The target is a plasmid stabilization system protein from Thermodesulfobacteriota, with the sequence: MGRALVISKKANAFIVSLPESQRKKIKEAVTRLLAGDFEGLDIKKLQPHPHDFRLRVSGVRILFTSEPERLFIFKAGLRGDVYK

The starting design is a 93-residue minibinder: GVTVKDVEEILKPLVKELNEKHPDLPIKSFEVELDARSSKGTSLFYLFFMRDMPDTSGITSMQLTVGPDDKETLKEKLERILKEALRLARKAQ

Predicted structure:
């Protein structure tokens, strides 16, 4: 049915700083994640945590934890430094 | 068929009513989007409810499916969805 979308303050600040076109594509992709629709999305499972993932969209990397009733975006960035 | 505007117009009074009943976690704004991949008489809408919460984004995302075989009215579906969105927002606190 639905999920709570939780975004860390730092990830949100990064996302809102992006050009409108990138924000739009991120919103579209995150909307699909919230709906449980992963098909066609550039997603990679992250180790060692079993429920952590990276979404790549429009050159942006978004790190998130997927739970049954919550999607938690804990990092966002343009480059590999988002993994740090 | 059912449009984004139809959904919005039904949501407005329902959100007002919900906020009056549950003033602890009011919905400050909402967005309705029609999924471009909607098919053969079935429309899929994404609903986003934004609340002010101290440590989180306060967004709850819900799905609404509207089709020709629906047993519930659109209003009944949205009432049920708003209750679930409130439950999820409370859990996220």
């Amino acid at each position: 049915m639905g999920r709570a979308l939780v975004i860390s303050k730092k990830a949100n600040a990064f996302i809102v700083s992006l050009p409108e076109s990138q924000r739009k594509k991120i919103k579209e992709a995150v909307t699909r994640l919230l709906a449980g629709d992963f098909e066609g999305l550039d997603i990679k499972k992250l180790q060692p945590h079993p429920h952590d993932f990276r979404l790549r969209v429009s050159g942006v990397r978004i790190l998130f934890t997927s739970e049954p009733e919550r999607l938690f975006i804990f990092k966002a960035g343009l480059r590999g430094d988002v993994y740090k | 068929g059912v449009t984004v505007k139809d959904v919005e117009e039904i949501l407005k009074p329902l959100v007002k009513e919900l906020n009056e009943k549950h003033p602890d976690l009011p919905i400050k704004s909402f967005e309705v989007e029609l999924d471009a991949r909607s098919s053969k008489g079935t429309s899929l809408f994404y609903l986003f409810f934004m609340r002010d919460m101290p440590d989180t984004s306060g967004i709850t995302s819900m799905q609404l499916t509207v089709g020709p075989d629906d047993k519930e009215t659109l209003k009944e579906k949205l009432e049920r969805i708003l209750k679930e969105a409130l439950r999820l927002a409370r859990k996220a606190q």

The site centres on the target's N-terminal strand. The binder's third strand runs alongside it, pairing with the backbone of target M1, R3 and L5. On one side, the binder's sheet meets a helical surface bearing target K27, T31, L34 and A35. On the other, the binder's second helix approaches target E69. All structures and binding outcomes described here are computed predictions rather than experimental observations. Each candidate makes one change to the best design so far, called the parent.

The first candidate carries S61→F, in the binder's third strand. The serine pairs through its backbone with target R3 and rests against target L34. The prediction is that this change renders the binder far more potent than the parent at binding the target. Phenylalanine keeps these contacts and reaches target A35, while binder T56 meets target I7. The large ring probably covers a nonpolar patch that serine leaves mostly open. F61 is carried forward.

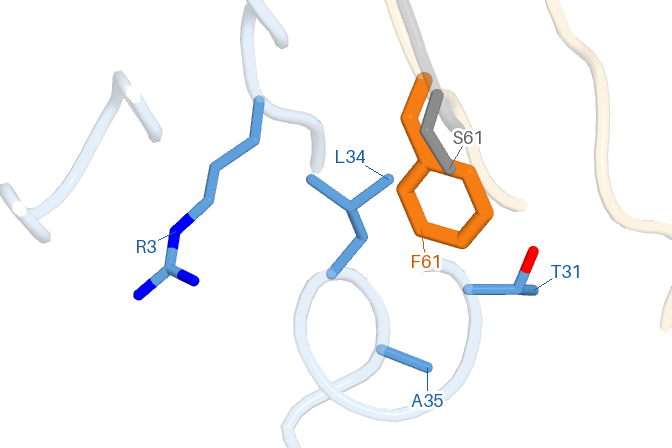
Binder S61→F, with the old side chain in gray, the new one in orange, and target R3, T31, L34 and A35 in blue. In every panel, a dashed line is a polar contact in that particular model; the text goes by what most predictions agree on, which may be fewer bonds.

In the same strand, S57→I replaces a serine whose backbone hydrogen-bonds to that of target I7. Of the two designs, the better predicted binder is the candidate, by a wide margin. Isoleucine preserves the pairing and touches target N12. Target K9 also gains a salt bridge to binder D52 and hydrogen bonds to the backbone of binder M53 and D55. A β-branched side chain favors an extended conformation, so it may settle this end of the strand and the adjoining loop against the target. I57 joins F61 in the parent.

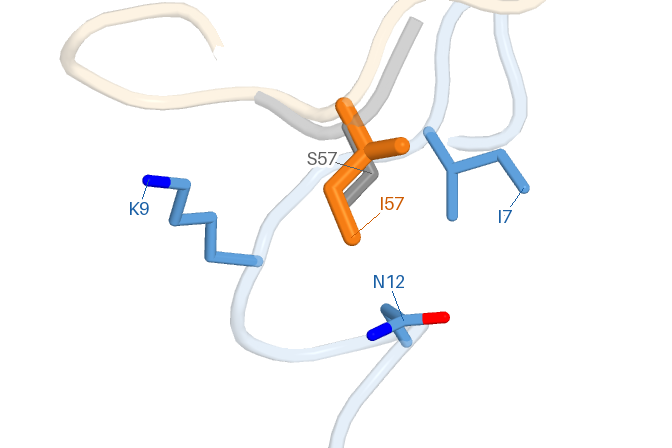
Binder S57→I with target I7, K9 and N12.

L18→A shortens a residue in the binder's first helix that has no lasting contact with the target. The resulting binder is modelled as a hit comparable to the parent. Alanine is likewise out of contact, which probably explains the indifference. The parent keeps L18.

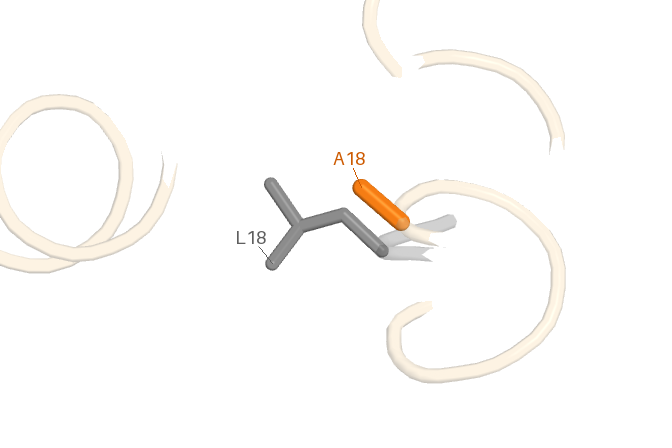
Binder L18→A, with no target residue near enough to draw.

Q63→P alters a third-strand residue whose backbone pairs with target M1. If this change is made, the binder is expected to bind about equally well. Proline, which has no amide hydrogen, loses the hydrogen bond but lies against target M1, while binder M62 loses touch with that residue. Pairing at the very tip of the target chain may be worth little. Q63 stays.

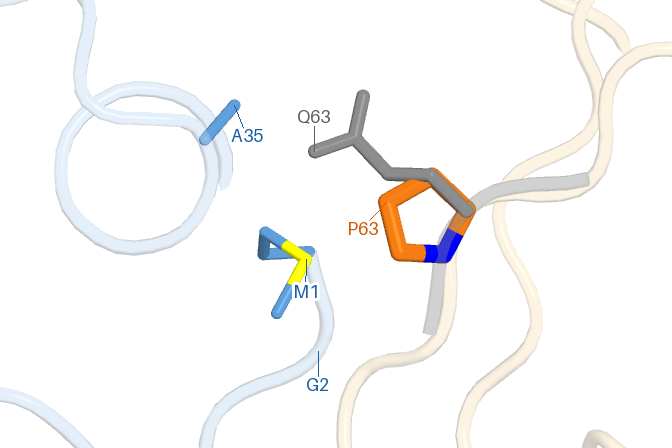
Binder Q63→P with target M1, G2 and A35.

F61→P replaces the ring that, in the current parent, lies against target T31, L34 and A35 while its backbone pairs with target R3. This change can be called a predicted loser for binding. Proline only grazes target R3 and L34, and the backbone bond disappears. Binder Y46 and F48 leave target T31, and binder R37 loses its salt bridge to target D37. New contacts with target K27, E69 and R70 apparently cannot make up for losing both strand pairing and nonpolar cover. The parent retains F61.

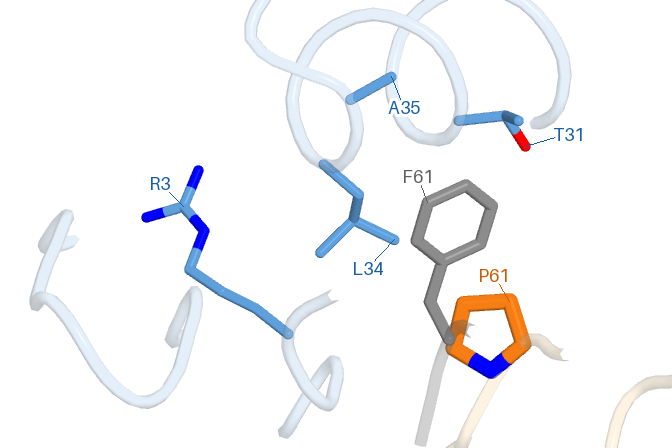
Binder F61→P with target R3, T31, L34 and A35.

In a binder loop, R37→K exchanges the arginine that forms a salt bridge with target D37 for another positive residue. The change may leave the binder about as potent as the parent, according to the prediction. Lysine finds no steady partner, suggesting that the bridge contributes little. The parent is unchanged.

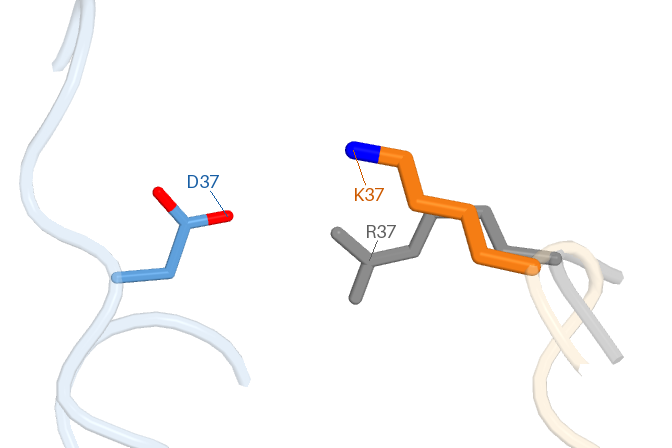
Binder R37→K with target D37.

K91→H lies in the binder's second helix, where the lysine forms a salt bridge with target E69. Between parent and candidate, neither is predicted to be the better binder. Histidine, usually uncharged, makes no persistent target contact. Binder R87 also pairs with target E69 in the starting design and may make the lysine dispensable. K91 remains.

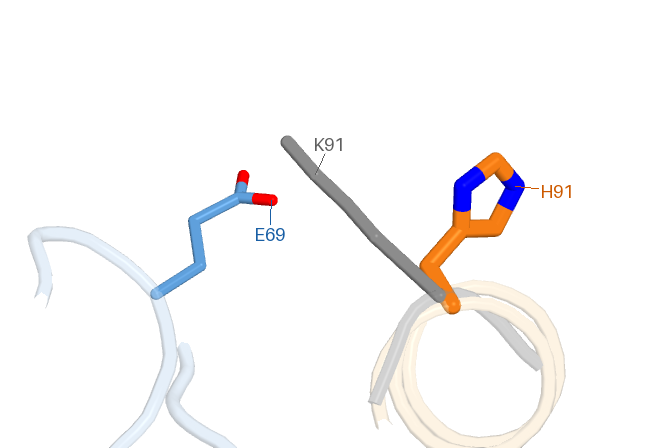
Binder K91→H with target E69.

F61→E puts an acid in place of the third-strand ring that contacts target T31, L34 and A35. This binder is computed to be a far weaker hit than the parent. The backbone bond to target R3 survives, but the side-chain packing is gone. Binder Y46 and F48 again leave target T31, and the bridge to target D37 breaks, although contacts appear with target S8 and R70. A carboxylate is probably costly to strip of water beside this nonpolar patch, and backbone pairing alone seems insufficient. F61 is kept.

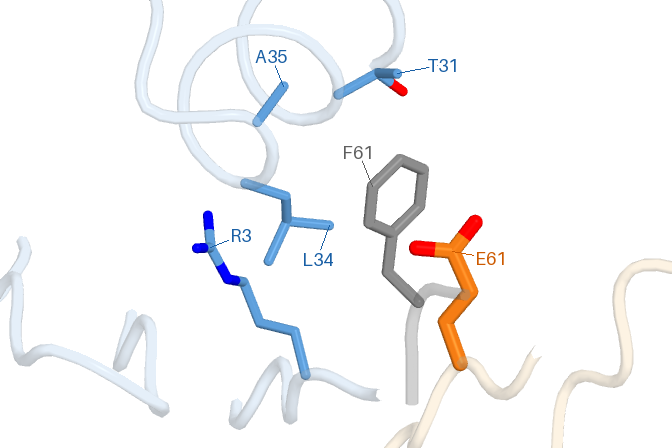
Binder F61→E with target R3, T31, L34 and A35.

G1→M adds a side chain at the binder's N-terminus, where glycine has no regular target partner. With this change, the binder is expected to bind as well as before. Methionine also stays clear of the target. The bridge from binder R37 to target D37 lapses, for no reason evident in the contacts. The change is set aside.

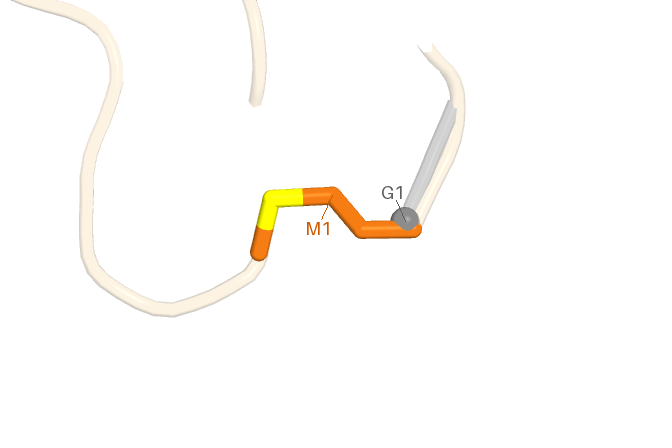
Binder G1→M, with no target residue close enough to show.

K91→N substitutes a short, neutral amide for the helical lysine paired with target E69. The computed verdict is neutral for binding. Asparagine only brushes the glutamate, consistent with a charge pair that gains little over leaving both groups in water. The parent stands.

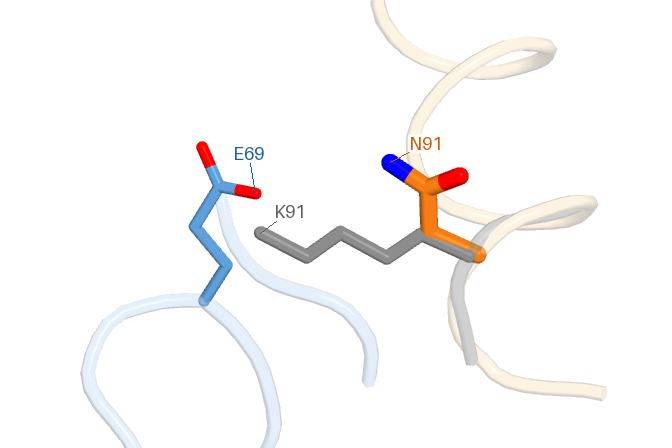
Binder K91→N with target E69.

Also in the second helix, R80→L replaces an arginine in marginal contact with target M1. Relative to the parent, the change leaves predicted binding potency about the same. Leucine has no stable contact with the target, and there was probably little to lose. R80 is retained.

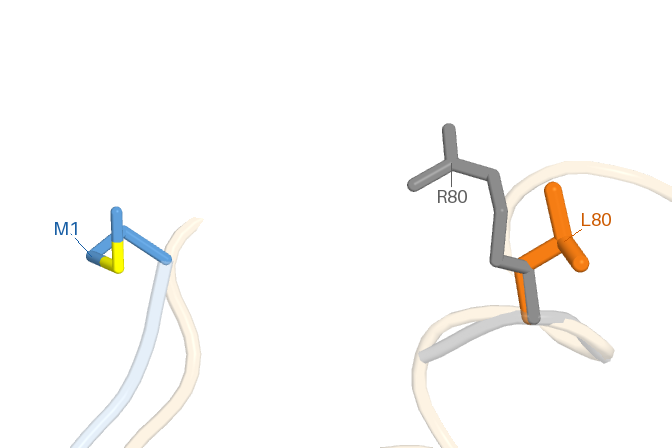
Binder R80→L with target M1.

R37→M removes the loop charge that pairs with target D37. Of parent and candidate, neither emerges as the stronger binder in the prediction. Methionine does not engage the target, and binder M62 slips away from target M1. As with lysine at this position, the salt bridge appears expendable. The parent keeps its arginine.

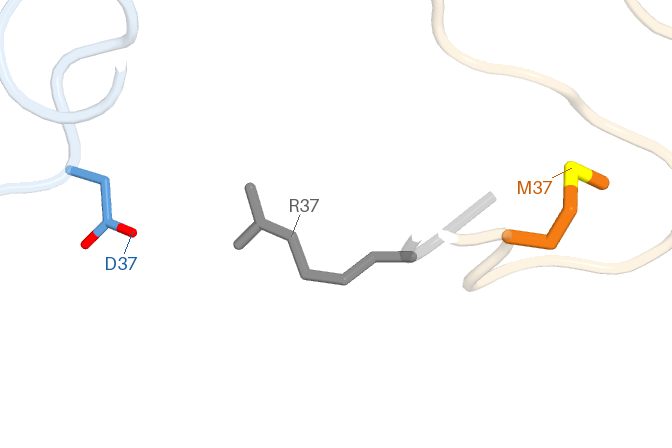
Binder R37→M with target D37.

In the binder's first strand, E33→D shortens an acid that forms a salt bridge with target K27. The candidate is a predicted hit on a par with the parent. Aspartate still reaches the lysine, so either length seems to serve, although the contact between binder M62 and target M1 is lost. E33 stays.

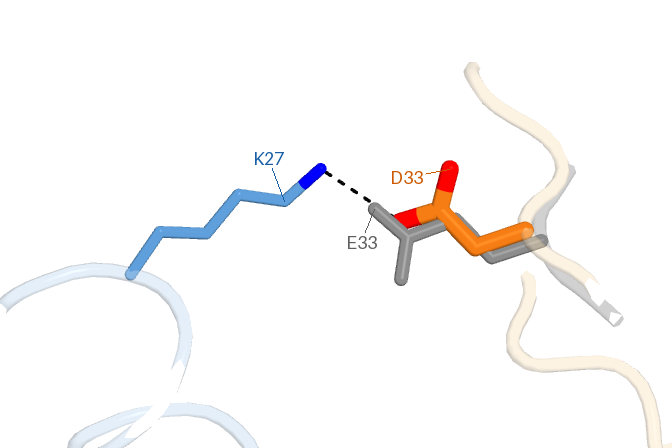
Binder E33→D with target K27.

G58→I gives a side chain to a third-strand glycine that only skims target L5. If this change is made, the binder is predicted to bind better than the parent. Isoleucine makes just light contact with target L5 and V6, while binder R37, T56 and M62 lose their respective contacts with target D37, I7 and M1. The contacts therefore do not explain the gain. One possibility is that replacing flexible glycine with a β-branched residue steadies the strand in its pairing conformation. I58 is carried forward with I57 and F61.

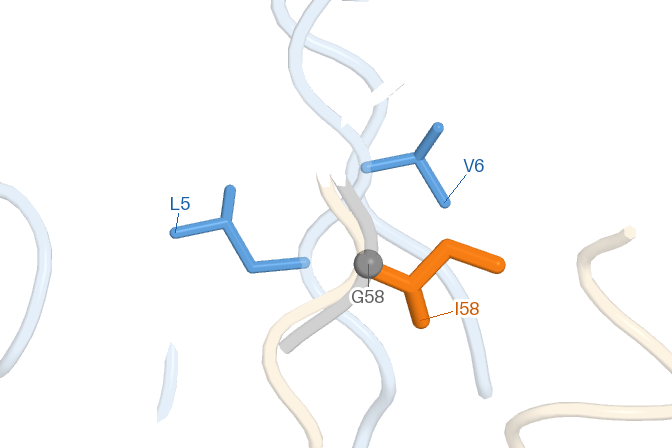
Binder G58→I with target L5 and V6.

On this new parent, K91→L puts a nonpolar residue in place of the lysine bridging to target E69. The change is best called neutral for predicted binding. Leucine leans against the glutamate, and binder Q63 gains a backbone bond to target M1. These contacts may offset the lost bridge, or the bridge may simply matter little, as the other substitutions here suggest. The leucine is not adopted.

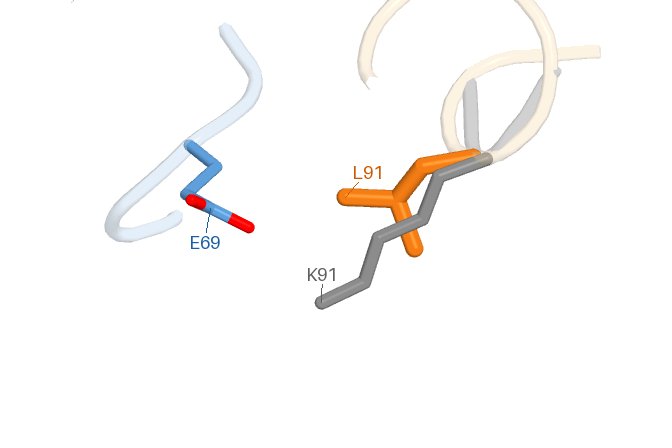
Binder K91→L with target E69.

K91→T replaces the same partner of target E69 with a small polar residue. The modelled binder is about as potent as the parent. Threonine makes no sustained target contact, again suggesting that the interface depends little on this side chain. K91 is kept.

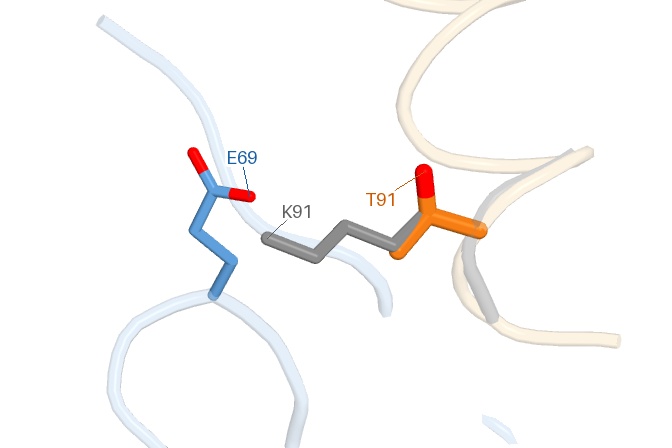
Binder K91→T with target E69.

The best design overall combines S57→I, G58→I and S61→F: GVTVKDVEEILKPLVKELNEKHPDLPIKSFEVELDARSSKGTSLFYLFFMRDMPDTIIITFMQLTVGPDDKETLKEKLERILKEALRLARKAQ

It is predicted to bind far better than the starting design, and its interface is modelled with confidence.

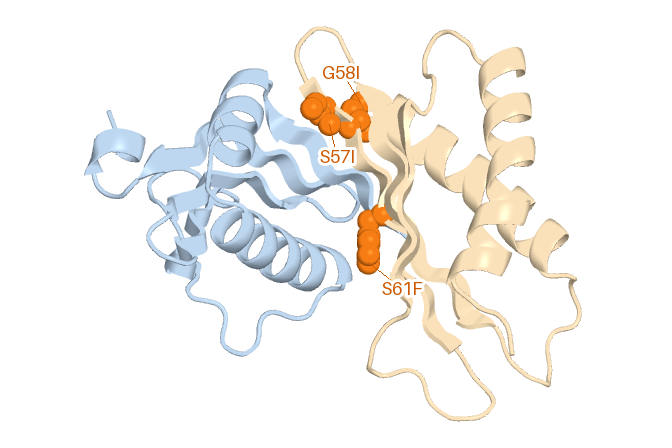
The final complex, with the target in pale blue, the binder in pale orange, and the side chains that differ from the start as orange spheres.

For this target, the predictions favor a binder strand that pairs with the target's N-terminal strand, with binder positions 57, 59 and 61 bonding to the backbone of target I7, L5 and R3. At position 61, a large nonpolar side chain, here phenylalanine, suits the patch at target L34 and A35, while binder Y46 and F48 cover neighboring target T31. Isoleucine is favored over serine at 57, where the adjoining loop then engages target K9, and over glycine at 58, possibly for its strand preference.

The charged positions tested around this core are more forgiving. Binder position 33 accepts either acid, and positions 37 and 91 can each give up a salt bridge with little predicted effect. The changes at 1, 18 and 80 offer no advantage. The choices to avoid are serine at 57 or 61, glycine at 58, and proline or especially glutamate at 61, although proline is tolerated at 63, where the strand pairing ends.